# Sequence changes in a minibinder against a Brucella nuclear transport factor 2 family protein

The target is a nuclear transport factor 2 family protein from Brucella.

Target sequence: MNVETFLQADRLRHDAFIAGDTDVLNRLMADECLYIHTTGNIDRKDELINKIASRALIYHAIENSVDHAILYENNTAIIAGRLRMSLERTGIPAAVHIRYCCAWKHDTTGPQMISWQSTPLAAS

Starting binder sequence: SLTPENKEKFIELMFEYMELTKKNGGDANDFLQIFNDKLYSKEGAPELPFFLMMPQEKIKEIYEKR

A model of the two together, with the target as the first chain:
Amino acid sequence: MNVETFLQADRLRHDAFIAGDTDVLNRLMADECLYIHTTGNIDRKDELINKIASRALIYHAIENSVDHAILYENNTAIIAGRLRMSLERTGIPAAVHIRYCCAWKHDTTGPQMISWQSTPLAAS
Amino acid sequence: SLTPENKEKFIELMFEYMELTKKNGGDANDFLQIFNDKLYSKEGAPELPFFLMMPQEKIKEIYEKR
């Protein structure tokens, strides 16, 4: 396994967020995933996917800049970078700029994200 | 930036987004995230320091009691 396998999975996850493709999200997010929002609130996998499926959370655009990608034991990666996003929360538009760090595992079913954490970046 | 005028702006903005969030059926976590997004998206947001100083649990309590 190389780091590009995980980078491609992360790109597919972003595309699935934008498309609202919950089947892809179910494949790419581990059951144990901890999705930590900028407020510190944690969504488990089903909580996040339900928000996307119900359109309580809609992603319109994601601009991703990967800053670091670290491979461990051929089956685990840490990816850190920055996102600029256009989204809606409960129908209310937002523009979001964050530093993120996420972790991925790879098993017989493929790459799966096990954690996501983000910190807000100032608008300038 | 920690002026009485900016505190008044913060309080006004907070209640504006509380009402908007409630109207759209959001809960207290939705409100916190929406308000957080709004404040961080503004360059030089003079209201942001008041948000950072207020405990999130207190903000949630205010939201739930309105």

All structures and the effects of all mutations are computational predictions, not experimental measurements.

## 1. L32Q and Y40I

The binder with L32Q and Y40I is predicted to fall far short of the starting design, which remains the template. Both positions lie in binder helix 2, where L32 grazes target T39 and Y40 rests against target P120. The mutant cannot be placed reliably on the target. Aromatic rings stack well on proline, so isoleucine may be a poor substitute, but the polar glutamine at position 32 could also be responsible.

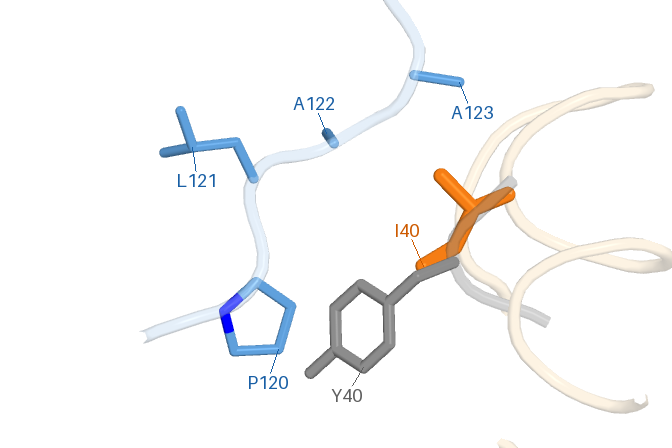
Y40I overlaid on the template's pose near target P120 and L121, with the old side chain in gray, the new one in orange and target residues in blue. These views use one predicted model apiece and draw its polar contacts as dashes; the text follows the consensus of the predictions, so the two can differ.

## 2. P4E and E64D

In this binder, P4E and E64D boost predicted binding, and the design becomes the template. Neither position, in helices 1 and 4 respectively, contacts the target consistently before or after mutation. Binder D37 stops packing against target R89 but keeps its salt bridge to it. The contacts do not explain the gain.

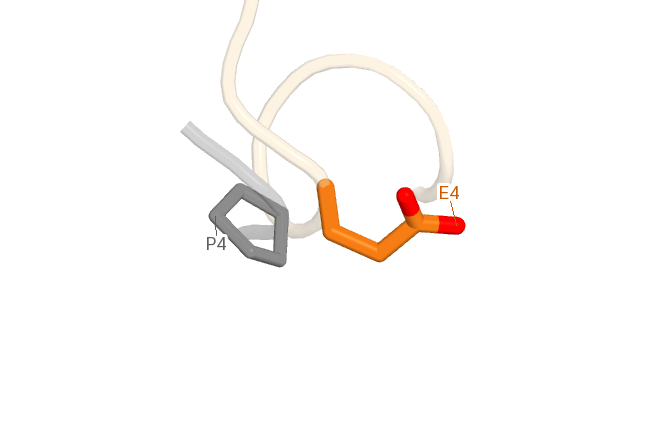
P4E, with no target residue near enough to be drawn.

## 3. N36S and E47Q

The mutant carrying N36S and E47Q is classified as strongly affinity-reducing in the prediction and is set aside. In the template, N36 of helix 2 hydrogen-bonds to target T38 and lies against T39, while E47 of helix 3 has no persistent target contact. No dependable complex emerges for the mutant. The shorter serine may not reach this threonine loop, although its effect cannot be separated from the loss of charge at position 47.

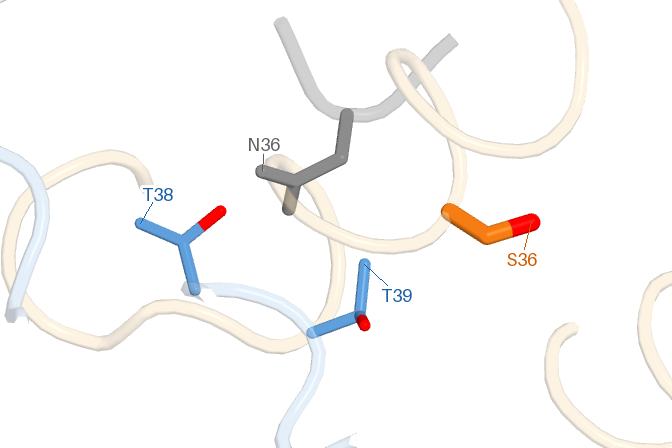
N36S overlaid on the template's pose beside target T38 and T39.

## 4. T21V, Q33W, Y40S and S41L

What T21V, Q33W, Y40S and S41L do together is sharply reduce predicted binding, so the template stands. Binder T21 only brushes target I92, and binder S41 brushes target A95 and A123. Binder Q33 is more involved, hydrogen-bonding to target T38 and packing against T39 and R89. The mutant's position on the target is uncertain. Tryptophan may be too bulky for the glutamine's site, and serine removes the ring that covers target P120, but no single cause is established.

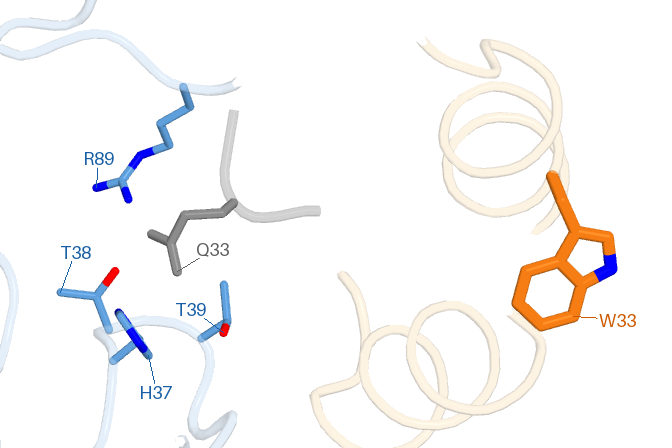
Q33W overlaid on the template's pose among target H37, T38, T39 and R89.

## 5. L20Y, L32V, Q33M and D37T

The design with L20Y, L32V, Q33M and D37T is a large predicted regression from the template and is not retained. In the template, L20 of helix 1 lies against target I92, and D37 of helix 2 pairs with target R89 while packing on A94 and V96. The mutant has no well-defined binding mode. Threonine cannot form the salt bridge, and methionine lacks the amide with which Q33 engages target T38. Either loss is a plausible cause, as is the reshaping of the binder's two leucine positions.

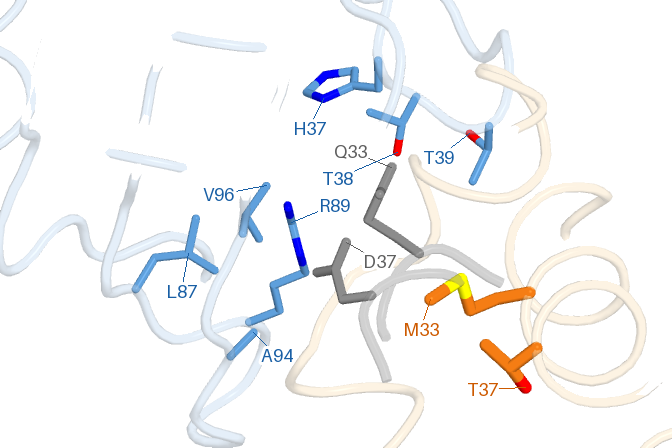
D37T and Q33M overlaid on the template's pose near target T38, T39, R89, A94 and V96.

## 6. F15Y, N36S, G44A and A45S

According to the model, F15Y, N36S, G44A and A45S likely enhance binding, and all are carried into the new template. Binder position 15 in helix 1 and loop positions 44 and 45 make no lasting target contact. S36 gives up the asparagine's hydrogen bond and only skims target T38 and T39. That bond is therefore dispensable in this background, which weakens the case against serine in design 3. The contacts offer no reason for the improvement itself.

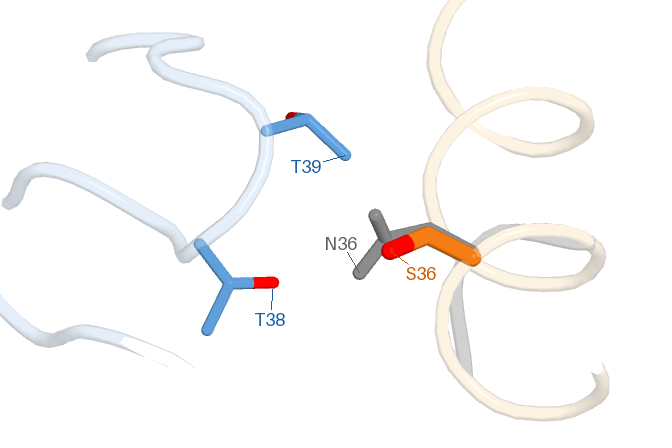
N36S beside target T38 and T39.

## 7. L32V and S36K

The binder with L32V and S36K is expected to underperform the template by a wide margin and is dropped. Binder L32 and S36, a helical turn apart, both lightly touch target T39, and the mutant yields no trustworthy placement. Lysine may crowd a site that accommodates asparagine or serine, or bring an unwelcome positive charge. Valine, branched close to the backbone, also favors a helix less than leucine does.

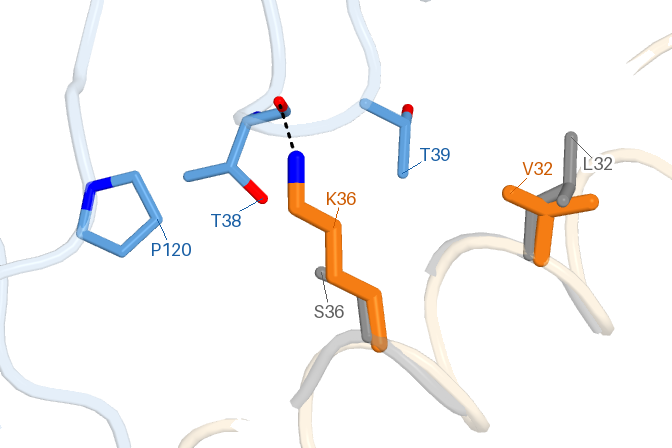
S36K and L32V with target T38, T39 and P120.

## 8. K58A and R66F

In this binder, K58A and R66F strengthen predicted binding, and both enter the template. Position 58 in helix 4 and position 66 at the C-terminus form no regular contact with the target in either version. Elsewhere, binder L32 now packs against target T39. Removing these positive charges may subtly alter how the binder sits, but any such effect is indirect and cannot be assigned to one mutation.

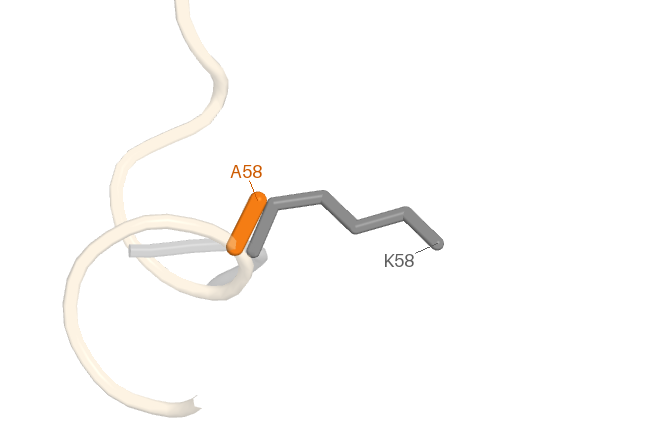
K58A, with no target residue within drawing range.

## 9. N29L, D30A, Q33N and S36H

The mutant combining N29L, D30A, Q33N and S36H is predicted to be strongly affinity-reducing, leaving the template unchanged. All four positions are in binder helix 2. In the template, N29 grazes target N41, D30 lies against target T90, and Q33 hydrogen-bonds to target T38 and T39. The mutant's placement is unresolved. Asparagine keeps the amide of Q33 but is one carbon shorter, so reach may matter as well as chemistry. The smaller alanine, the nonpolar leucine and the bulkier histidine could also contribute.

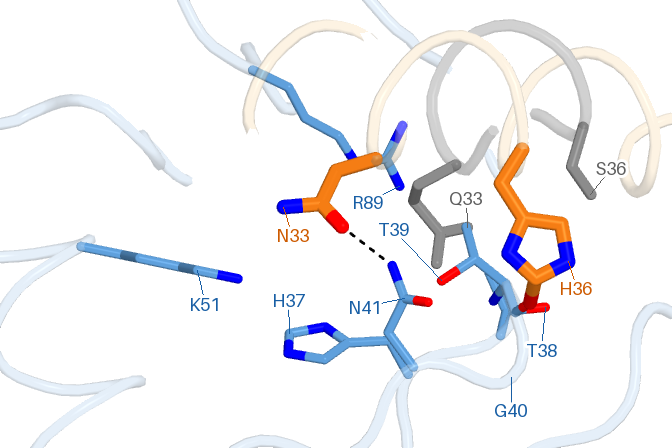
Q33N and S36H near target H37, T38, T39, N41 and R89.

## 10. L20K, Q33E, I34T and D37L

The computed effect of L20K, Q33E, I34T and D37L is a steep reduction in binding, and none is kept. In the template, binder L20 and I34 meet the nonpolar side chain of target I92, and I34 also lies along R89. No credible pose is obtained for the mutant. Lysine and threonine make this hydrophobic patch more polar, while leucine removes the charge that D37 offers to R89. Together with the altered Q33, these changes plausibly mismatch much of the interface.

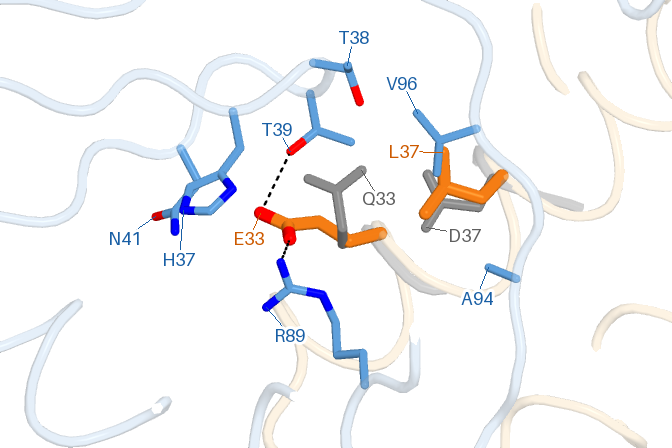
Q33E and D37L with target T38, T39, R89, A94 and V96.

## 11. A44G and D64K

The design with A44G and D64K shows essentially no predicted change from the template, which is retained. Both binder positions stay free of sustained target contact, although binder N24 gains packing against target I92. Restoring the loop glycine and reversing a charge in helix 4 appear to be tolerated together, as is common away from an interface.

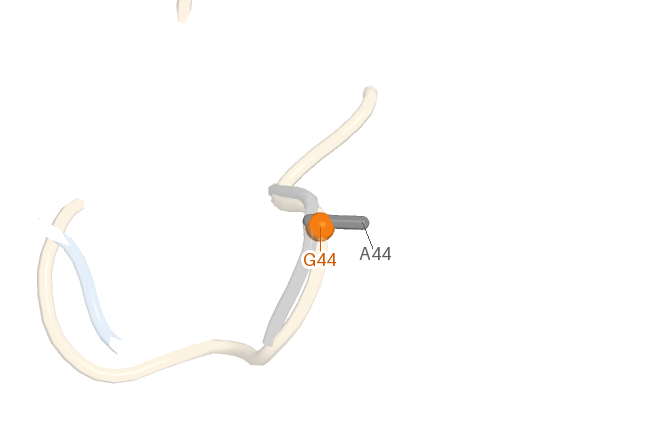
A44G, with no target residue close enough to appear.

## 12. N29D and Q33E

The model suggests that N29D and Q33E greatly diminish binding, so the template is kept. Binder D29 packs against target N41, and binder N24 gains contact with target I92. Binder E33 forms a salt bridge with target R89, hydrogen-bonds to N41 and packs on H37, T39 and R89, but the glutamine's hydrogen bonds to T38 and T39 disappear. Glutamine can donate hydrogen bonds, whereas charged glutamate only accepts them. The new contacts may not repay that loss, or the cost of placing more negative charge near binder D30 and D37.

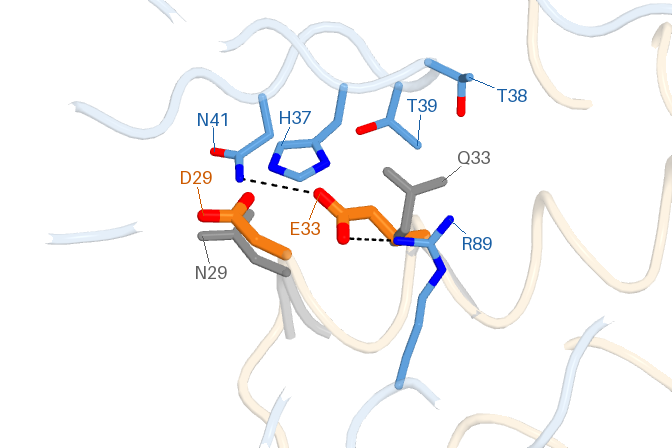
Q33E and N29D among target H37, T38, T39, N41 and R89.

## 13. N24F and S36P

The binder with N24F and S36P is predicted to perform far below the template and is discarded. In the template, N24 of helix 1 packs against target T90 and hydrogen-bonds to its backbone. The mutant has no convincing position on the target. A phenylalanine side chain cannot make that bond, and proline is likely to distort helix 2 between Q33 and D37. Either could account for the result.

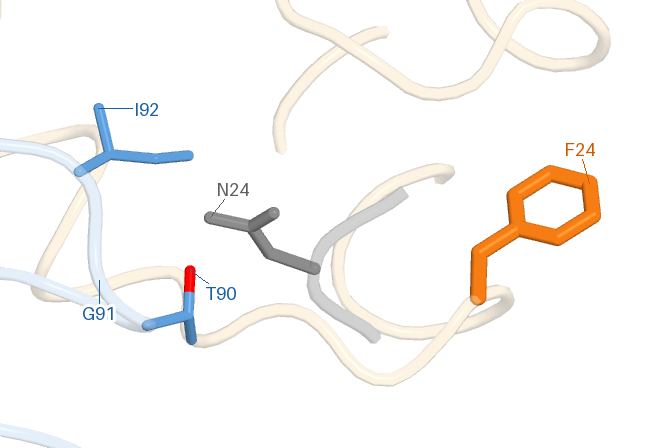
N24F overlaid on the template's pose near target T90, G91 and I92.

## 14. I34V and Y40L

In this binder, I34V and Y40L markedly reduce predicted binding and are not adopted. Binder V34 still lies against target R89 and I92, binder L40 still meets target P120, and binder D37 regains packing on R89. The contact partners thus do not explain the decline. The fit may simply be poorer, since valine is a carbon smaller than isoleucine and leucine offers no flat ring to the proline.

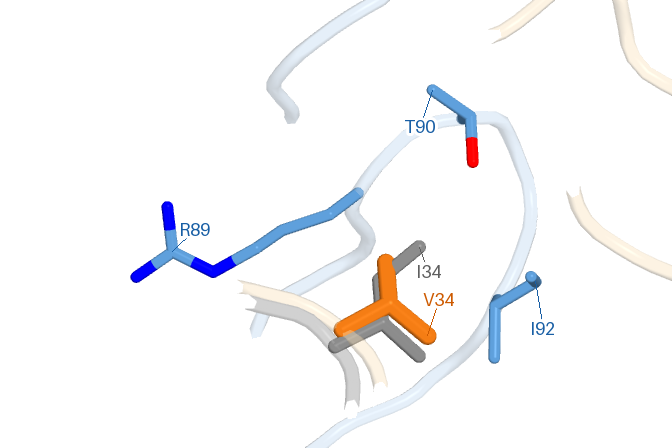
I34V beside target R89, T90 and I92.

## 15. Q33E and E47Y

The mutant with Q33E and E47Y falls in the strongly affinity-reducing class by prediction, and the template stays. Binder Y47 makes no stable target contact. Binder E33 again pairs with target R89 and packs on H37 and T39, without hydrogen bonds to the threonines. Binder D37 gains packing on R89, while binder D30 loses its contact with target T90. The resemblance to design 12, despite a different accompanying mutation, points toward Q33E as a cause.

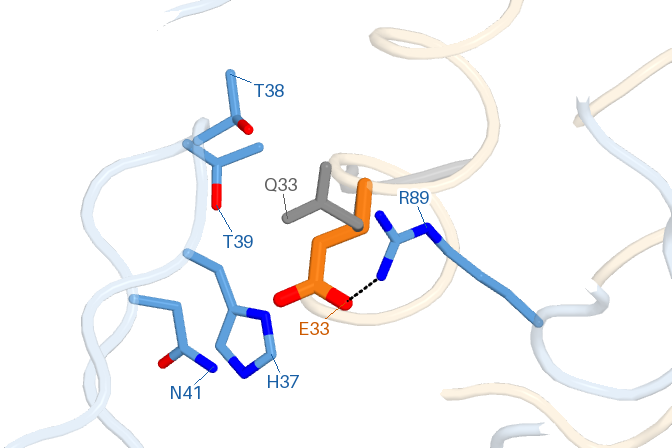
Q33E with target H37, T38, T39, N41 and R89.

## 16. L20K, Q33E, E47Q and F66R

What L20K, Q33E, E47Q and F66R do in the model is substantially weaken binding, so none is carried forward. Binder K20 keeps only a glancing contact with target I92, consistent with a charged side chain suiting that surface poorly. Binder L32 loses its packing on target T39, and positions 47 and 66 remain uninvolved. Binder E33 once more trades the threonine hydrogen bonds for interactions with target N41 and R89. Although Q33E is never tested alone, every design containing it is predicted to be much worse.

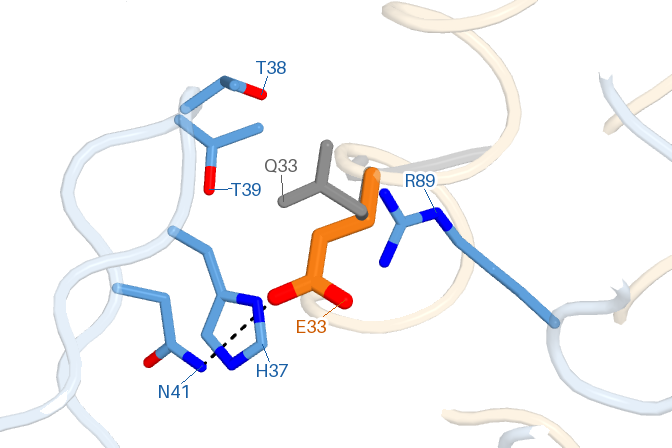
Q33E surrounded by target H37, T38, T39, N41 and R89.

## 17. N24S and I34Y

The design with N24S and I34Y is a major predicted step back from the template and is not taken up. No reliable complex is obtained. Serine may be too short to reach the target T90 backbone as binder N24 does, and tyrosine may be too large for the space binder I34 occupies against target R89 and I92. Read with design 14, this suggests a narrow size preference at position 34, though both designs carry a second mutation.

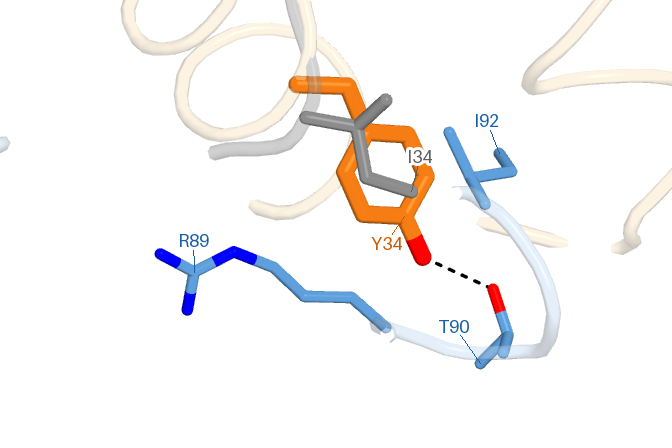
I34Y overlaid on the template's pose beside target R89, T90 and I92.

## The final design and the target's preferences

The best binder is design 8, which carries P4E, F15Y, N36S, G44A, A45S, K58A, E64D and R66F. It has a confidently modelled interface and is predicted to bind far better than the starting design.

Final binder sequence: SLTEENKEKFIELMYEYMELTKKNGGDANDFLQIFSDKLYSKEASPELPFFLMMPQEAIKEIYDKF

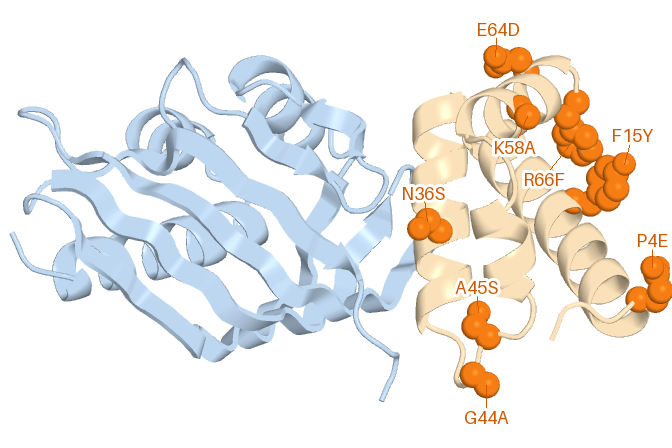
The whole final complex, with the target in pale blue, the binder in pale orange and side chains that differ from the start as orange spheres.

Apart from N36S, the retained mutations lie outside the interface, and the contacts leave their benefit largely unexplained. Because mutations are always made in groups, preferences at individual positions remain inferences.

The predictions favor preserving the original face of binder helix 2. This means glutamine at 33 to hydrogen-bond with target T38 and T39, isoleucine at 34 against target R89 and I92, aspartate at 37 to pair with R89, and an aromatic ring at 40 on target P120. Binder L32 and D30 add packing on target T39 and T90 respectively, and a small serine suffices at 36. From helix 1, the predictions favor leucine at 20 against target I92 and asparagine at 24 for the target T90 backbone. Binder Q56, which is never varied, hydrogen-bonds to the target T39 backbone.

The predictions most consistently disfavor replacing binder Q33, even with a glutamate that gains a salt bridge. They also argue against polar or charged residues facing target I92, resizing binder I34, removing the ring of Y40, and placing lysine, histidine or proline at binder position 36.